# Design review: a nanobody against an Actinomycetes nucleic acid-binding protein

The target is a nucleic acid-binding protein from Actinomycetes, possibly a single domain of it, and the binder is a 119-residue nanobody (VHH). All structures and binding outcomes described here come from computation, not from measurement.

Target sequence: MGAARYDLPEPDAFTRPYWAAAAEGRLLIRRCADCGRAHHYPREFCPYCWSERVGWEEASGRATLYTWSTVHRNDLPPFGERTPYTAAVVDLAEGPRMMTQVVECAEAELAAGMPLRVTFREGNPVFGPEGESRS

Starting design: EVQLVESGGGVVQPGRSLRLSCAASGFSIGIYLMSWVRQAPGKGLEWIGDIMFRGTTEYNPSLKSLVTISRDDSTNTLYLQMNSLRAEDTAIYYCAKFTFTMSEKKILWGKGTLVTVSS

Here is the predicted structure of the unmutated complex.
Amino acid sequence: MGAARYDLPEPDAFTRPYWAAAAEGRLLIRRCADCGRAHHYPREFCPYCWSERVGWEEASGRATLYTWSTVHRNDLPPFGERTPYTAAVVDLAEGPRMMTQVVECAEAELAAGMPLRVTFREGNPVFGPEGESRS
Amino acid sequence: EVQLVESGGGVVQPGRSLRLSCAASGFSIGIYLMSWVRQAPGKGLEWIGDIMFRGTTEYNPSLKSLVTISRDDSTNTLYLQMNSLRAEDTAIYYCAKFTFTMSEKKILWGKGTLVTVSS
Repeated sequence: MGAARYDLPEPDAFTRPYWAAAAEGRLLIRRCADCGRAHHYPREFCPYCWSERVGWEEASGRATLYTWSTVHRNDLPPFGERTPYTAAVVDLAEGPRMMTQVVECAEAELAAGMPLRVTFREGNPVFGPEGESRS
Repeated sequence: EVQLVESGGGVVQPGRSLRLSCAASGFSIGIYLMSWVRQAPGKGLEWIGDIMFRGTTEYNPSLKSLVTISRDDSTNTLYLQMNSLRAEDTAIYYCAKFTFTMSEKKILWGKGTLVTVSS
């Protein structure tokens, strides 16, 4: 019995388009051609209507902040050098909720509903403030 | 060591409820996206739901009236409550840990716990 047949899906082949786009500064999401809904974490089928007609779509990169927590300490030694950071859940303009980081924003200035825009750090999509009053 | 251990599976009669546990060690579950996923015999993986930090949950719509995901930060344990079990709920149930986004390939999976719904 091979692990690939009865175990979890192979992430590299399934996520390759996502990472290629991220390297070019583009955030991809999954869009269902049958129900029209989008989701972020890729699945072979739409989690809403179970259609297999799911494809990649470039997201606008706009989001709003849903909730966050600033992580000051990670107990595992290699992760301690990544603190402090702001872990966040954002609502993408296209509908999906995404767990990510917020950057370029002081903790005191974070507010639920605040507008955010995707940027890329070391090939990873993260979000910073999209303040119209600040631009 | 960082690991996830599921428990609470077994043989259960249709119509009954069952609570599965996922004990985490080596990290705090409260700051990661945690998921429950199942695989029935001969089927692909089926997403059950996610719980994010601060208790935010999201469920597979076909299951959301039948399941509840919760966690206990003091025991570092994730739970899946399943109600009104049916034969089609027979599956291996897995918990999984995600770091921040799918951008990291460090998805940690447990070995699973078998639930058999049978009279």

Residues are numbered sequentially along each chain, not by an antibody scheme.

The starting design rests its CDR2 against the target's strands. Binder M52 and F53 cover a largely nonpolar patch around target V89 and M99, binder R54 hydrogen-bonds to target T67 and the backbone of W68, and binder T56 lies against target Y66 and R97. In CDR3, F98 meets target Y41. The framework also takes part, with L45 and W109 at target L8, W47 at target P47, and P61 at target Y48.

Each variant makes one swap in the incumbent, the best design so far, and is compared with it.

## CDR2, CDR1 and the target's strands

D50N, in the binder's CDR2, is predicted to bind more weakly. D50 only grazes target R43 in the incumbent, yet with asparagine the model finds no reliable placement for the binder. The swap keeps the size and removes the negative charge, so attraction to R43 may matter more than that light contact suggests. D50 stays.

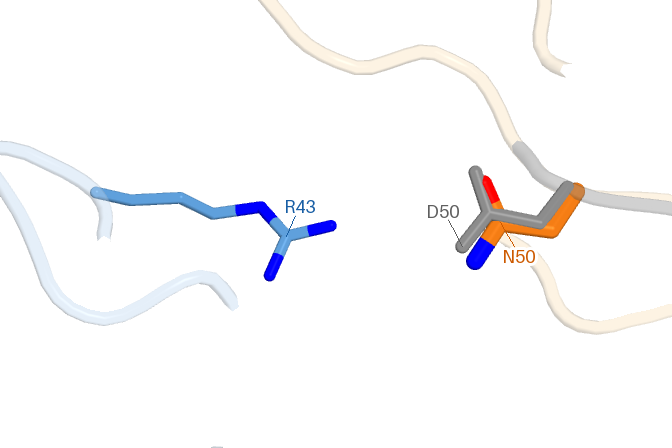
D50N is laid onto the incumbent's pose beside target R43, with the old side chain in gray, the new one in orange and the target residue in blue. These views use one predicted model apiece and draw its polar contacts as dashes; the text counts only contacts that most of the models share.

Swapping the binder's CDR1 isoleucine for lysine, I31K, lowers predicted affinity. I31 makes only marginal contact with target M99, and the variant has no trustworthy pose. A positive charge may be unwelcome here, but the contacts do not establish a cause. The swap is dropped.

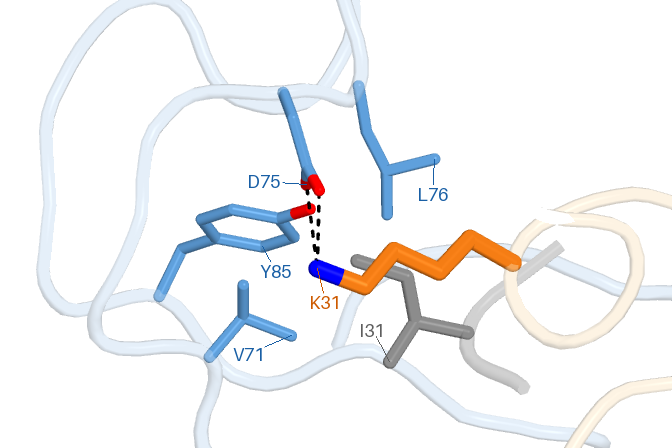
I31K is shown with target V71, D75, L76 and Y85.

With T56V in CDR2, predicted affinity is higher. Valine keeps threonine's contacts with target Y66 and R97 and also reaches V89. Replacing a hydroxyl with a methyl group preserves the branched shape while making it nonpolar, which plausibly suits the edge of this hydrophobic patch. The pose also shifts, and binder E58 comes to rest against target R97, so the benefit may not be wholly local. This variant becomes the incumbent.

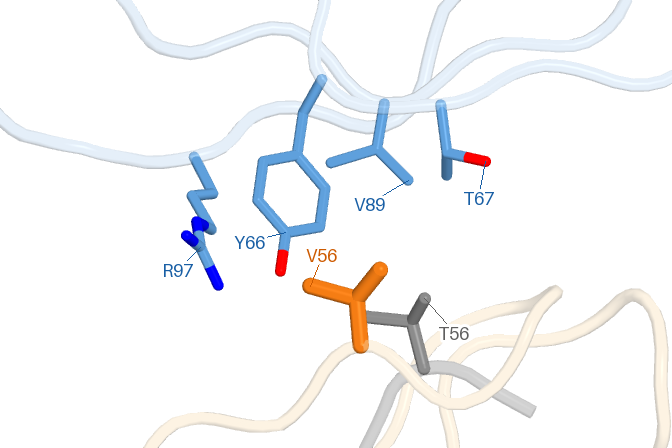
T56V is shown with target Y66, T67, V89 and R97.

The CDR2 variant R54S is predicted to bind more weakly. Arginine lies along target T67 and W68, hydrogen-bonding to the first and to the backbone of the second, whereas serine just brushes T67. Serine is probably too short to cover this stretch of strand. Binder M52 also loses contact with target R97, and binder M102 with target G123. A new salt bridge between binder K105 and target D12 does not make up the difference, and the swap is set aside.

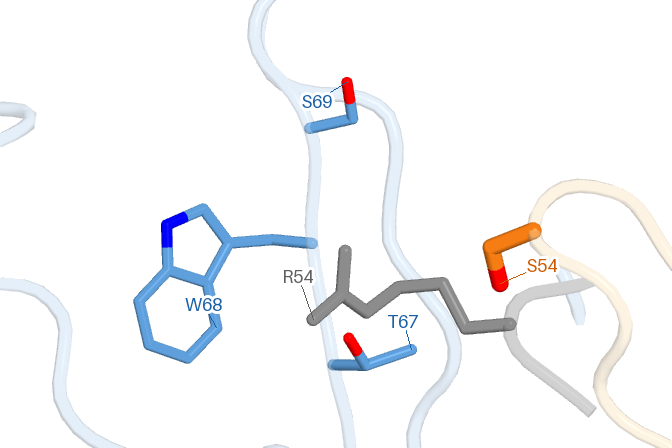
R54S is shown with target T67, W68 and S69.

## CDR3, CDR1 and the target's helix and loops

F100R, in the binder's CDR3, makes predicted affinity far lower. The phenylalanine sits among target T15, Y18 and W19 on the helical side and H40, Y41 and P42 in the neighboring loop. With arginine, no dependable pose emerges. The likely reason is that this aromatic-rich pocket suits a flat nonpolar ring and offers little to offset a buried charge. F100 is retained.

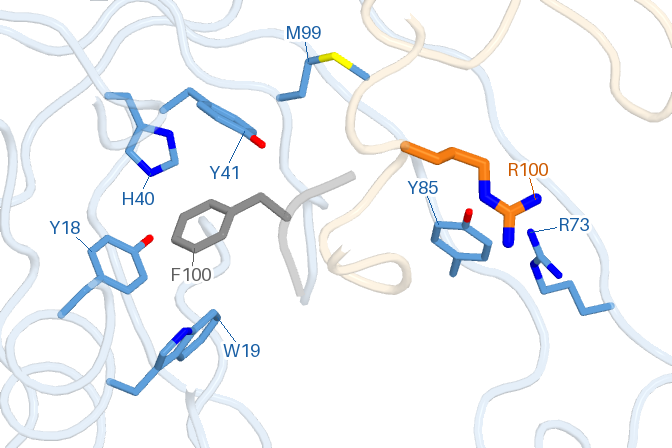
F100R is laid onto the incumbent's pose among target Y18, W19, H40, Y41, R73, Y85 and M99.

Further along CDR3, K105Y is predicted to bind far more tightly. Lysine lies against target F14, T15 and Y41. Tyrosine keeps F14 and T15, exchanges Y41 for P42, and adds a hydrogen bond to the P42 backbone. A rigid ring with a polar tip seems well matched to a site that offers both nonpolar surface and an available backbone group. The incumbent now carries T56V and K105Y.

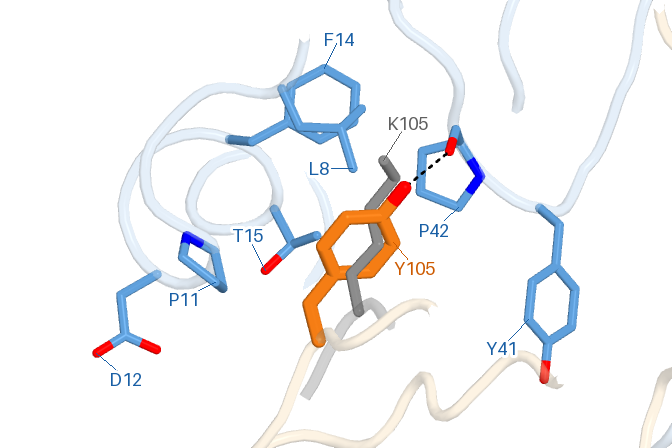
K105Y is shown with target L8, P11, D12, F14, T15, Y41 and P42.

In CDR1, I31M leaves predicted affinity about the same. Binder I31 touches target L76 in the current pose, while methionine holds no consistent contact. Losing that contact at no clear cost suggests that it contributes little. The incumbent keeps isoleucine.

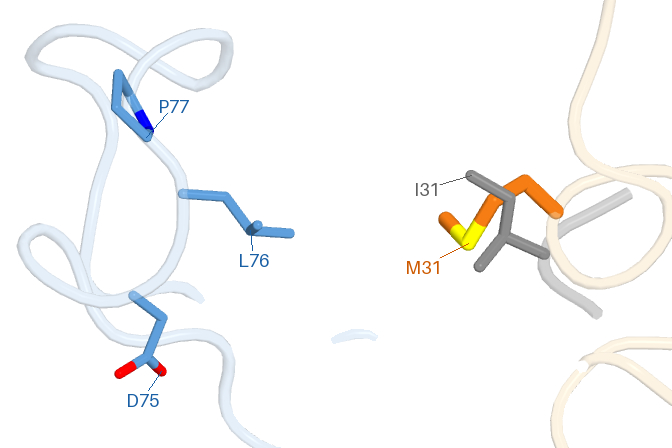
I31M is shown with target D75, L76 and P77.

Predicted affinity is lower for the CDR3 swap T101I. The backbone of T101 hydrogen-bonds to target W19, and isoleucine gives up that bond to lie against target P78, F79 and N124. Binder S103 takes over from M102 against target W19, and binder F53 loses target W68 and S69. The larger nonpolar side chain appears to rearrange the loop, gaining contacts that are worth less than those it displaces. T101 remains.

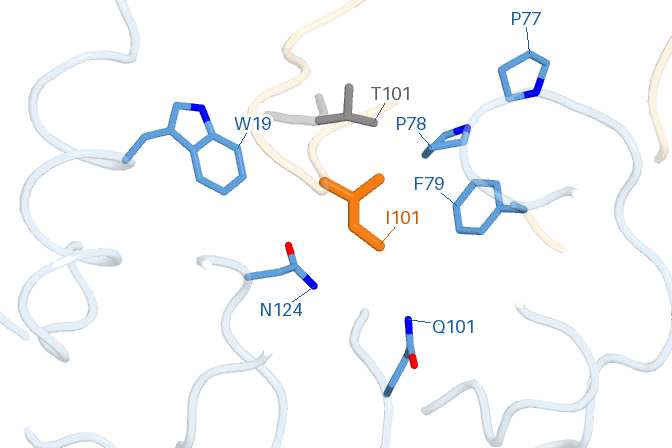
T101I is shown with target W19, P77, P78, F79, Q101 and N124.

## CDR2 along the target's T67 to S69 strand

The binder with R54L is predicted to bind more tightly. Leucine cannot make arginine's hydrogen bonds to target T67 and W68, but it lies against both residues and extends to S69. Its binder neighbor F53 meanwhile loses contact with target W68 and S69. Read alongside R54S, this suggests that the position needs enough side chain to cover the strand, and that neither the charge nor the hydrogen bonds are essential. R54L joins T56V and K105Y in the incumbent.

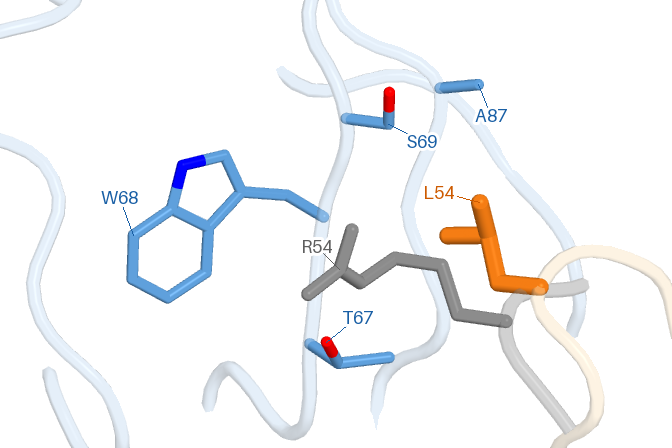
R54L is shown with target T67, W68, S69 and A87.

## CDR3 around target T15 and P42

F100V is predicted to bind far more weakly. The binder's phenylalanine spans target T15, Y18, W19, Y41 and P42, while valine scarcely reaches W19 and P42. Nonpolar character alone is evidently not enough. Together with F100R, this points to a need for a large, uncharged side chain that fills the pocket, and F100 stays.

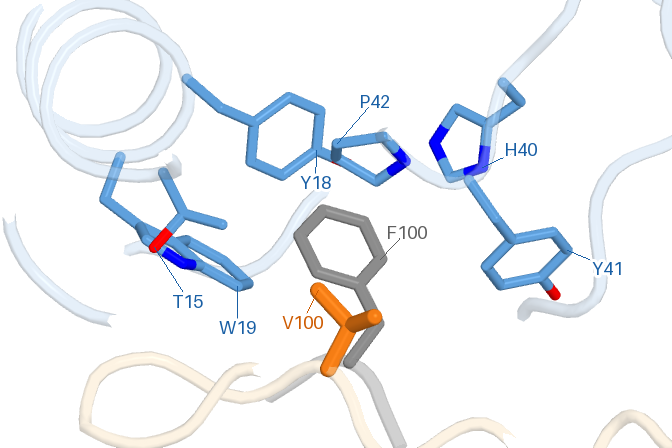
F100V is shown with target T15, Y18, W19, H40, Y41 and P42.

Changing the binder's tyrosine to asparagine, Y105N, gives lower predicted affinity. Asparagine still touches target T15 and forms hydrogen bonds to T15 and W19, but it loses the F14 contact and the bond to the P42 backbone. Elsewhere, binder I31 parts from target L76 and binder E58 from target R97. New polar contacts apparently do not replace the ring's surface and reach. The incumbent is unchanged.

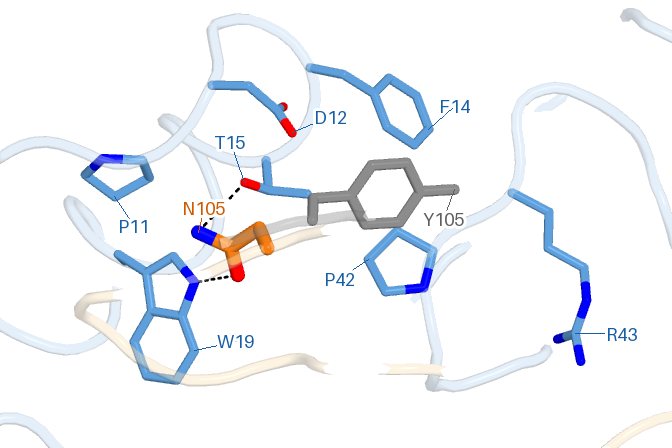
Y105N is shown with target P11, D12, F14, T15, W19, P42 and R43.

## The target's M99 patch and its surroundings

F53T, in CDR2, makes little difference to predicted affinity. Phenylalanine covers target A87, A88, V89 and M99, whereas threonine keeps only M99, and binder I31 loses target L76 as well. The contacts do not explain why so much packing can go without a penalty. The swap is not carried forward.

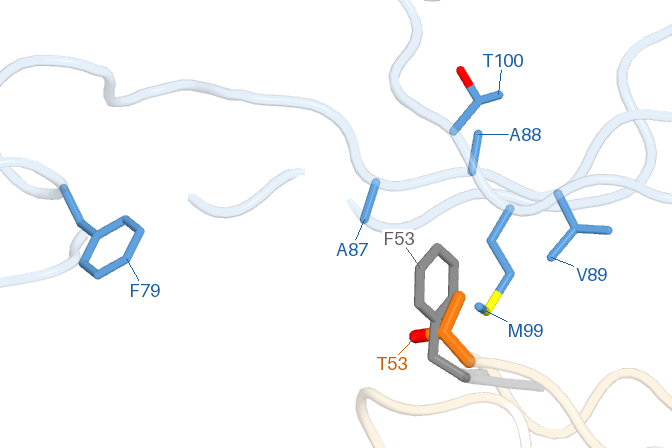
F53T is shown with target F79, A87, A88, V89, M99 and T100.

At the same binder position, F53M is predicted to bind about as tightly as the incumbent. Methionine preserves the contacts with target A87, A88 and M99 but not V89, and binder I31 again leaves target L76. Since both a flexible nonpolar chain and a small polar one are tolerated, the ring seems dispensable in this background. F53 stays, as neither alternative improves on it.

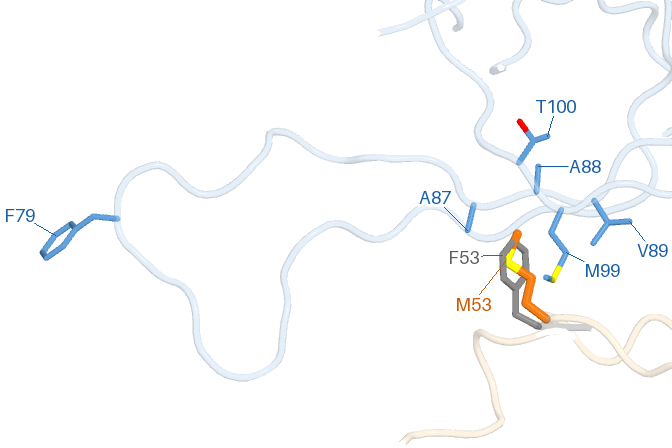
F53M is shown with target F79, A87, A88, V89, M99 and T100.

Predicted affinity is essentially unchanged by I31D in CDR1. Aspartate gives up isoleucine's contact with target L76 and finds no stable partner, much as methionine does. This fits a peripheral position that can leave a charge in solvent. The I31K result could reflect the opposite charge or the earlier design in which that swap is made. I31 is kept.

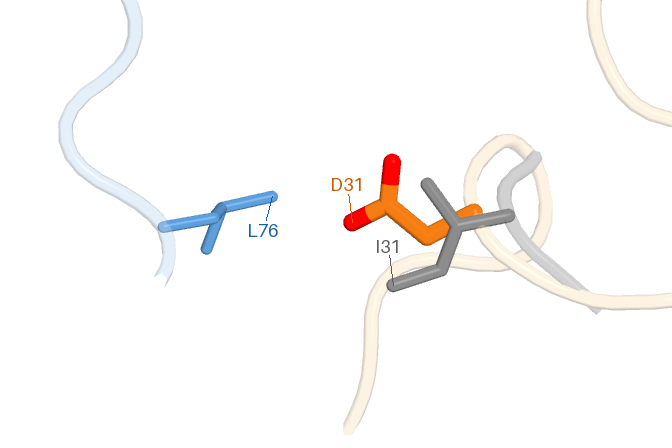
I31D is shown with target L76.

The CDR2 swap T57D also leaves predicted affinity level. Threonine and aspartate both hydrogen-bond to target R97 through their own backbone, which probably explains why changing the side chain matters so little. The added negative charge forms no salt bridge with that arginine, and the incumbent stands.

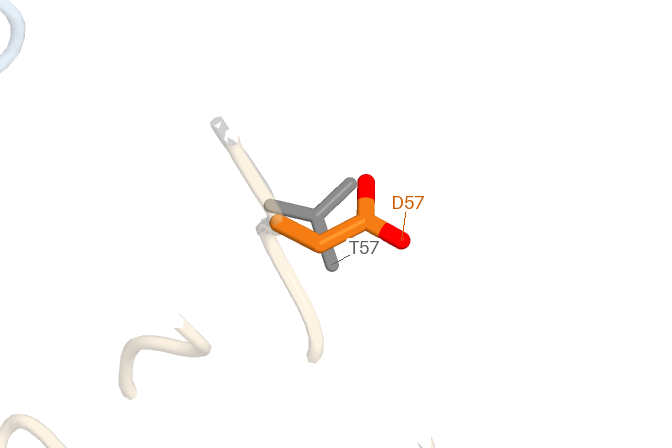
T57D is shown with no target residue close enough to be drawn.

## The whole interface

The best design overall carries R54L, T56V and K105Y. It is predicted to bind far more tightly than the starting design, and its interface is modelled with confidence.

Final design: EVQLVESGGGVVQPGRSLRLSCAASGFSIGIYLMSWVRQAPGKGLEWIGDIMFLGVTEYNPSLKSLVTISRDDSTNTLYLQMNSLRAEDTAIYYCAKFTFTMSEYKILWGKGTLVTVSS

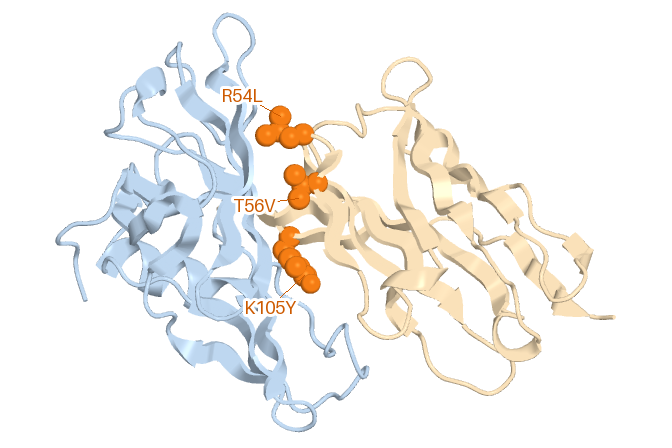
The whole final complex is shown with the target in pale blue, the binder in pale orange and the side chains changed by R54L, T56V and K105Y as orange spheres.

The predictions favor a binder that covers two surfaces of this target. Between the target's helical residues and its loop around P42, they favor aromatic side chains from CDR3: F100 to fill the pocket, and Y105 to lie on target F14 and T15 while hydrogen-bonding to the P42 backbone. Binder T101, whose backbone bonds to target W19, is preferred over isoleucine.

On the target's strands, they favor nonpolar side chains from CDR2, with L54 along target T67 to S69 and V56 against target Y66, V89 and R97. They also favor keeping the negative charge of binder D50, which forms a salt bridge with target R43 in the final model. Binder L33, W47, M52, E58, P61, F98 and M102 make contacts too, but no variant tests them.

Binder positions 53 and 57 tolerate the swaps tried, and position 31 accepts methionine or aspartate. The changes to avoid, according to the predictions, are a small or positively charged residue at 100 above all, then short polar residues at 54 or 105, isoleucine at 101, asparagine at 50 and, at least in the starting design, lysine at 31.